Reading a series of minibinder swaps against a DinB family protein

A histidine, one of several clustered on the target's helices, lay at the heart of this binding site. The target was a DinB family protein from Flavobacteriales, possibly a single domain of it, and the binder was a 77-residue miniprotein. Nothing here was measured: all structures and effects are predictions.

Target sequence: MQIKESIHQTLNQLENILYQLNDEEYTKTVDLINKQTIGKHVRHIVEFFQCLLQAEKIVCFDSRKRELKIETSTEYTLDTIAKIKVEIEQLDFDQPIVLEQLIGDDVLEVNSTIGRELVYCIDHSIHHFAIIKMVLKADFPYINFDKDFGIAYSTLNFTKQK

Starting binder: SVDYSQFTLNEKDSYVFIASEEVNAAIRKGNNSAESRELKSLLNEYKRLEAAGDEAGQRALFESVARAWKLFKSVDQ

Predicted structure:
Amino acid sequence: MQIKESIHQTLNQLENILYQLNDEEYTKTVDLINKQTIGKHVRHIVEFFQCLLQAEKIVCFDSRKRELKIETSTEYTLDTIAKIKVEIEQLDFDQPIVLEQLIGDDVLEVNSTIGRELVYCIDHSIHHFAIIKMVLKADFPYINFDKDFGIAYSTLNFTKQK
Amino acid sequence: SVDYSQFTLNEKDSYVFIASEEVNAAIRKGNNSAESRELKSLLNEYKRLEAAGDEAGQRALFESVARAWKLFKSVDQ
Repeated sequence: MQIKESIHQTLNQLENILYQLNDEEYTKTVDLINKQTIGKHVRHIVEFFQCLLQAEKIVCFDSRKRELKIETSTEYTLDTIAKIKVEIEQLDFDQPIVLEQLIGDDVLEVNSTIGRELVYCIDHSIHHFAIIKMVLKADFPYINFDKDFGIAYSTLNFTKQK
Repeated sequence: SVDYSQFTLNEKDSYVFIASEEVNAAIRKGNNSAESRELKSLLNEYKRLEAAGDEAGQRALFESVARAWKLFKSVDQ
């Protein structure tokens, strides 16, 4: 499976959830996730992709731009995802990029590629999908999602062998 | 109250991953509270159990992890 297929699968699964939520549900605080919202977790996913797309030589996810409207409006978020899908098609996945991580007063820098960081964005998204799935099961059980939603590819490959 | 029995181990593992991401980010920003240390300790134990394949141990510890994360969030403003 090519990375482009995985990105589209991930973003399509996110869109499927967003189509079923109104903004009231999207912004409802949930005890399971400590008064956080589905919108907060979706914003985290979307902003990681945006951060990578906006990077030139260095990507630092800790310094990513924060945009509250992604957390509060499903329609705005769907429009944002549509733009991300278009921009990803223009990426050179082999392009070198430096990953920067802040650790205390120090800066850790690691050589990477756009493609490697996209894999990280996909894996990161799947963890947030699992949390969203827990919230949906507990508080919004009428919302539908695919069986693979929120399941890591390594877990899916293991269960297919059984 | 939340019925944790309805969640799969995969879901609990991702919950732990995200809680780890949050507490590690707070520690990077200088959080040194008792709550962050307790949460970090429980997250490390959960990950140890996961690495050992101890699924029953993971399930048994999960509610403590969830409670520690709630306490951490209540003081991490």

That histidine was the target's H127, and the binder's first helix ran across it. The binder's N-terminal loop reached toward the target's L32, M134 and K137. Each variant carried one or two swaps in the binder and was compared with the baseline, meaning the best design up to that point.

1. R28H replaced a helix 1 arginine that formed a salt bridge with the target's D62, hydrogen bonded to the L102 backbone and lay against I103. The swap was predicted to be tolerated, with no real gain, and the baseline stayed. Histidine gave up the salt bridge but rested against the target's L102 and G104 and bonded to the G104 backbone. These contacts probably made up for the loss.

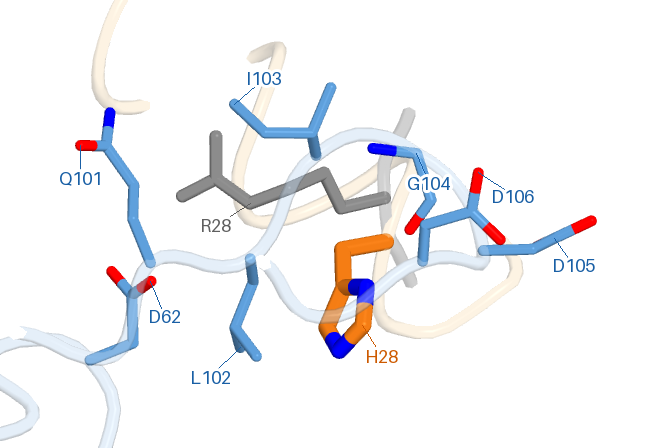
R28H near the target's D62 and Q101 to G104, with the old side chain gray, the new one orange and target residues blue. Dashes in these pictures mark polar contacts in a single prediction; the text goes by what most predictions agree on, which may be fewer bonds.

2. Q6M and F17Y came together. Q6, in the N-terminal loop, made a backbone hydrogen bond to the target's K137, while F17 in helix 1 leaned on H127. The variant was a better predicted binder and became the baseline. M6 kept the backbone bond and laid its side chain against the target's K137 and A138, Y17 stayed on H127, and the binder's R28 gained contact with the target's Q101. Methionine plausibly suited the nonpolar stem of the lysine, though neither swap could be credited separately.

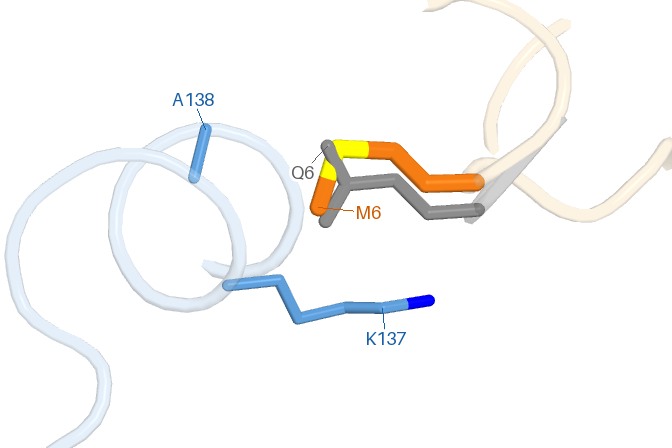
Q6M beside the target's K137 and A138.

3. I18Y changed a helix 1 residue nestled among the target's H127, H128 and I131. Computed binding went down, so isoleucine stayed. Tyrosine kept H128 and I131 but left H127 and reached Q36 and H41. The binder's W69 gained contact with the target's N34, but S14 no longer sat snugly on H127, E21 lost its bond to H124, and R28 lost its salt bridge to D62. The larger ring seemed to push the helix out of place.

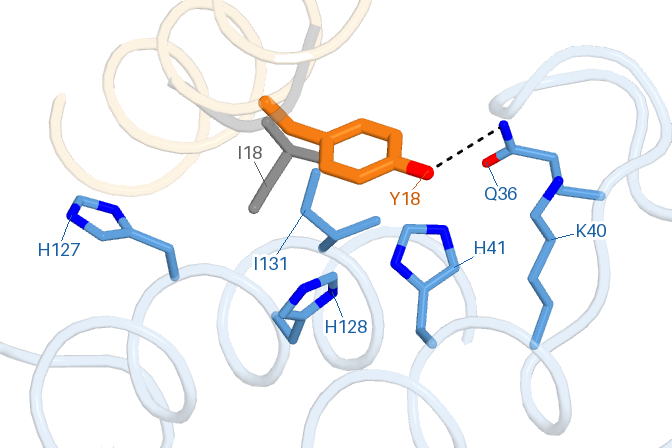
I18Y among the target's Q36, H41, H127, H128 and I131.

4. Y17E put an acid in place of the tyrosine lying on the target's H127. This was predicted to destabilize the complex and was not kept. Glutamate still touched H127, so the contacts alone did not explain the drop. A flat aromatic ring probably covered the histidine better than a flexible, charged side chain could.

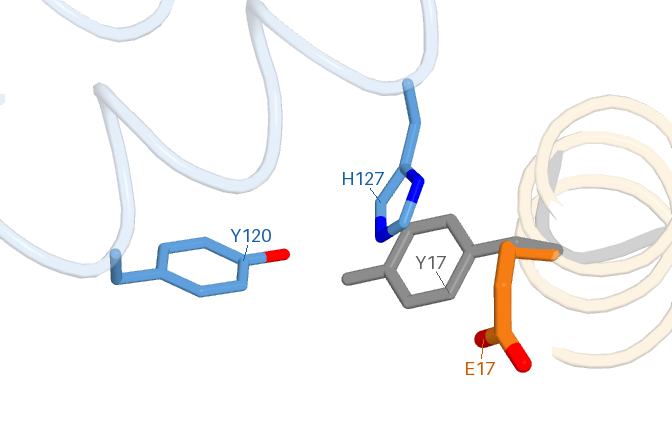
Y17E with the target's Y120 and H127.

5. K29E and F62L altered a helix 1 lysine with no lasting target contact and a helix 3 phenylalanine that only grazed the target's M134. The result was a much poorer predicted binder and was dropped. Neither new residue held a steady contact. The binder's Y4 and Y15 picked up the target's L32 and I131 respectively, while R28 lost its contact with Q101 and its backbone bond to G104. Such a large effect may have been indirect, perhaps through the binder's own helix packing.

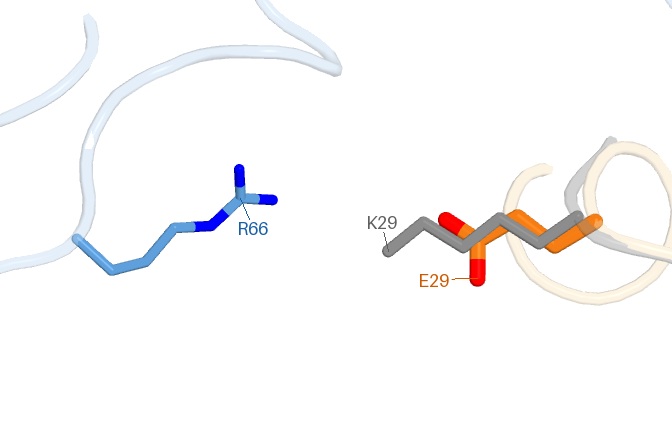
K29E and the target's R66.

6. S14Q was paired with W69Y. S14 in helix 1 sat against the target's H127 and hydrogen bonded to it, and W69 in helix 3 brushed N34. Computed binding fell sharply, and both swaps were discarded. Q14 kept its hold on H127 and added A130, Y69 lightly touched Q36 and H41, and the binder's K70 gained a backbone bond to N34. However, the binder's N10, E21 and E22 lost their hydrogen bonds to the target's G150, H124 and Q36. A longer residue at 14 may have wedged the helix away, although W69Y could equally have contributed.

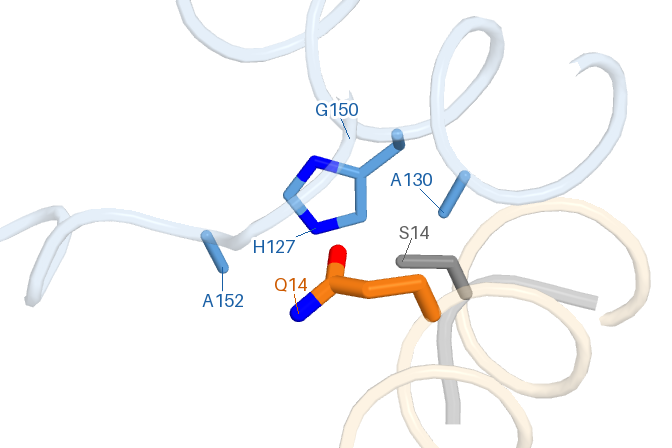
S14Q near the target's H127, A130 and G150.

7. E11R and E21T replaced two helix 1 glutamates. E11 lay against the target's K133 and M134 and formed salt bridges with K133 and K137, while E21 hydrogen bonded to Y120 and H124. The pair was predicted to be severely damaging and was rejected. The variant could not be placed reliably on the target, so its contacts were unknown. Arginine facing two lysines would be expected to repel them, and threonine may have been too short to reach E21's partners.

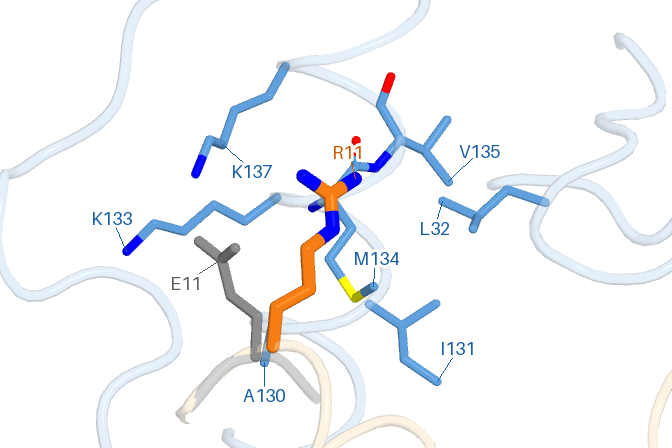
E11R, overlaid on the baseline's pose, with the target's K133, M134 and K137.

8. E11F alone exchanged the acid facing the target's K133 and K137 for an uncharged ring. The variant was a poorer predicted binder, and E11 remained. Phenylalanine settled against the target's I131 and M134, but the salt bridges vanished and the binder's M6 lost its hold on K137 and A138. The binder's Y17 gained contact with the target's H124, and its K73 came near the like-charged K40. Nonpolar contact apparently could not replace the charge pairing, which may also have steadied the loop.

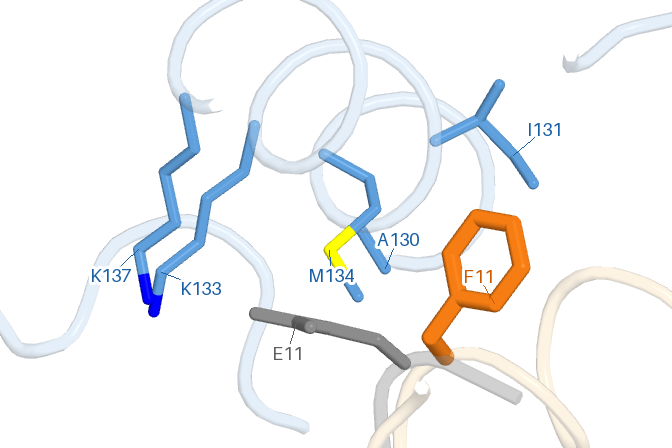
E11F with the target's I131, K133, M134 and K137.

9. F7Y added a hydroxyl to the loop phenylalanine that rested on the target's L32 and M134. Computed binding went up, and this variant became the baseline. Tyrosine preserved the nonpolar contacts and added a hydrogen bond to the M134 backbone. That bond was the likely source of the gain, since the ring itself was retained.

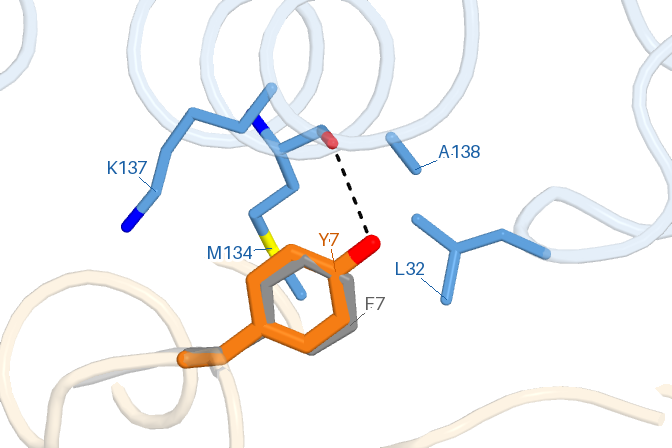
F7Y beside the target's L32 and M134.

10. E11R was combined with E21D. In the baseline, E11 paired with the target's K133 and K137, and E21 bonded to H124. The swaps were predicted to destabilize the complex greatly and were not carried forward. No dependable binding arrangement emerged. Keeping an acid at 21 did not rescue the variant, which fitted repulsion at 11, though the shorter aspartate might have had its own cost.

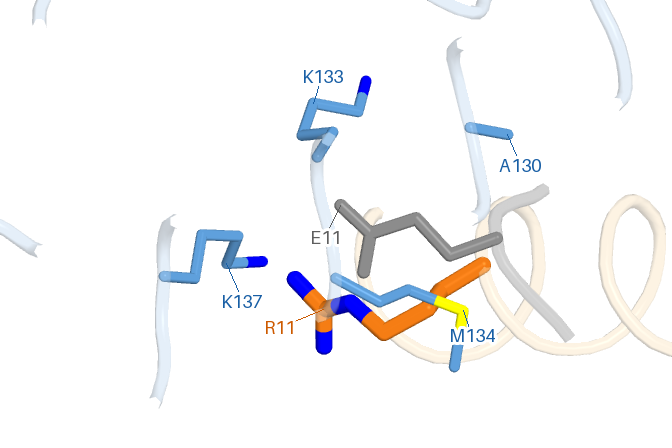
E11R, superimposed on the baseline's pose, near the target's A130, K133, M134 and K137.

11. E11K and I18F changed the glutamate facing the target's lysines and the isoleucine set among H127, H128 and I131. Computed binding dropped steeply, leaving the baseline unchanged. The model found no convincing placement. Charge repulsion at 11 and crowding at 18 were both plausible, given the earlier single swaps, but their shares could not be separated.

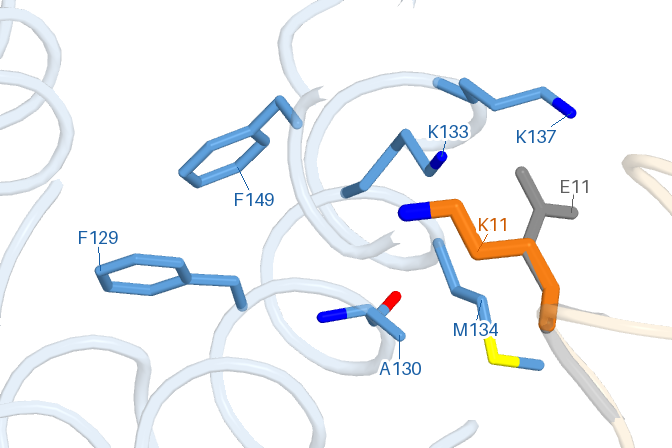
E11K, laid onto the baseline's pose, with the target's K133, M134 and K137.

12. F62I, by itself, replaced the helix 3 ring that made only glancing contact with the target's M134. It was predicted to be highly damaging and was set aside. The complex could not be modelled with confidence, and so small a contact hardly explained that. Together with variant 5, this suggested that F62 supported the binder's own fold in a way that smaller aliphatic residues could not.

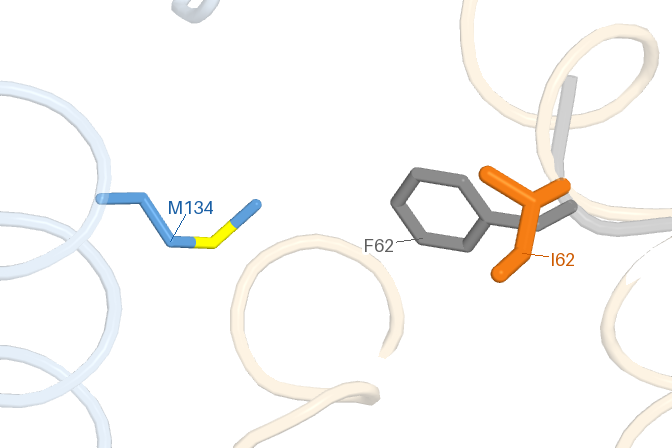
F62I, overlaid on the baseline's pose, with the target's M134.

13. V2I slightly enlarged the loop residue touching the target's L32. The swap was predicted to be advantageous and entered the baseline. Isoleucine touched the same leucine and found no new partner. Its extra carbon probably made for a fuller nonpolar fit.

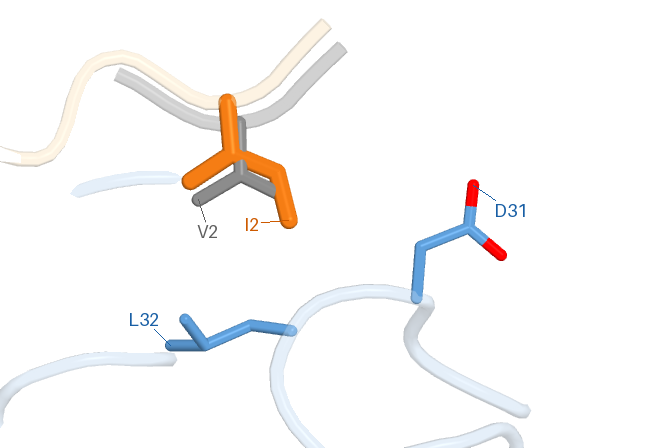
V2I next to the target's D31 and L32.

14. E22K reversed the charge of a helix 1 residue that hydrogen bonded to the target's Q36. This gave a far poorer predicted binder, so E22 was retained. No trustworthy pose was obtained. Lysine could not accept a hydrogen bond as glutamate did, and it may have been repelled by the target's nearby K40.

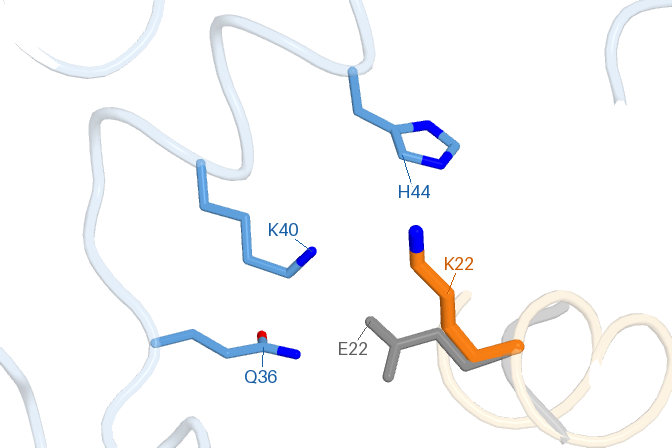
E22K, superimposed on the baseline's pose, with the target's Q36, K40 and H44.

15. Y15F and E21R both fell in helix 1. Y15 lay against the target's L32 and M134 and bonded to the L32 backbone, while E21 bonded to Y120 and H124. Computed binding went down a long way, and neither swap was kept. F15 held only M134 and R21 only Y120, although the binder's K70 gained a backbone bond to the target's N34. Losing the hydroxyl's anchor on L32, the acid's bond to H124, or both probably accounted for the decline.

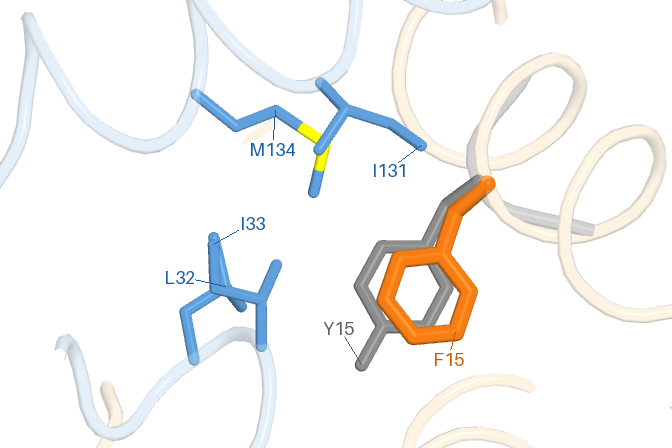
Y15F among the target's L32, I33, I131 and M134.

16. I2G and R28K changed opposite ends of the interface. I2 touched the target's L32, while R28 paired with D62, lay along Q101 to I103 and bonded to the backbones of L102 and G104. The combination was predicted to destabilize the complex and was not adopted. Glycine made no lasting contact, and lysine kept only the D62 salt bridge and the L102 bond. The binder's M6 also lost the target's A138, while its K29 was no longer near the like-charged R66. Reduced surface contact at either end could have explained the result.

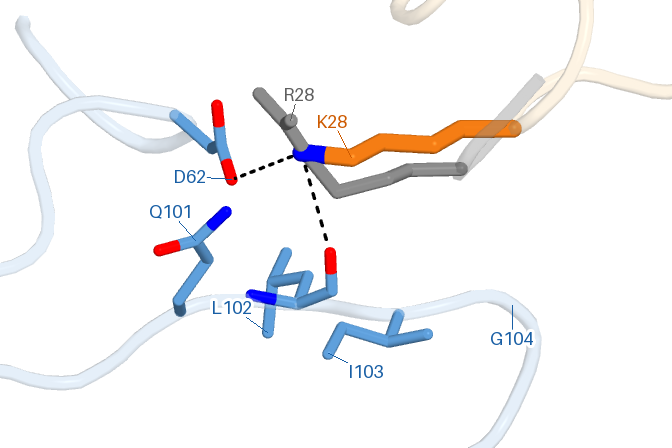
R28K with the target's D62 and Q101 to G104.

The best design overall was variant 13, carrying V2I, Q6M, F7Y and F17Y. It was a far better predicted binder than the starting design, and its interface was modelled with confidence.

Final binder: SIDYSMYTLNEKDSYVYIASEEVNAAIRKGNNSAESRELKSLLNEYKRLEAAGDEAGQRALFESVARAWKLFKSVDQ

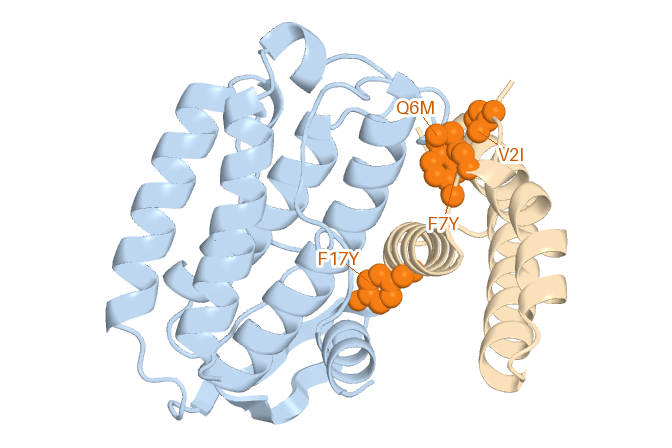
The whole final complex, with the target pale blue, the binder pale orange and the side chains that differ from the start as orange spheres.

For this target, the predictions favored nonpolar coverage of L32 and M134, with isoleucine at binder position 2 and tyrosine at 7, whose hydroxyl reached the target's backbone. On evidence from paired swaps only, they also favored methionine at 6 and tyrosine at 15. Around the target's H127, the preferred binder residues were an aromatic at 17, a compact isoleucine at 18 and, less certainly, a small serine at 14.

The predictions also favored glutamate at binder position 11, facing the target's K133 and K137, at 22, facing Q36, and probably at 21, facing Y120 and H124. Position 28 accepted either arginine or histidine. The things to avoid were positive charge in place of those glutamates, a bulky ring at 18, an acid at 17, and aliphatic replacements for the binder's F62, which mattered despite hardly meeting the target.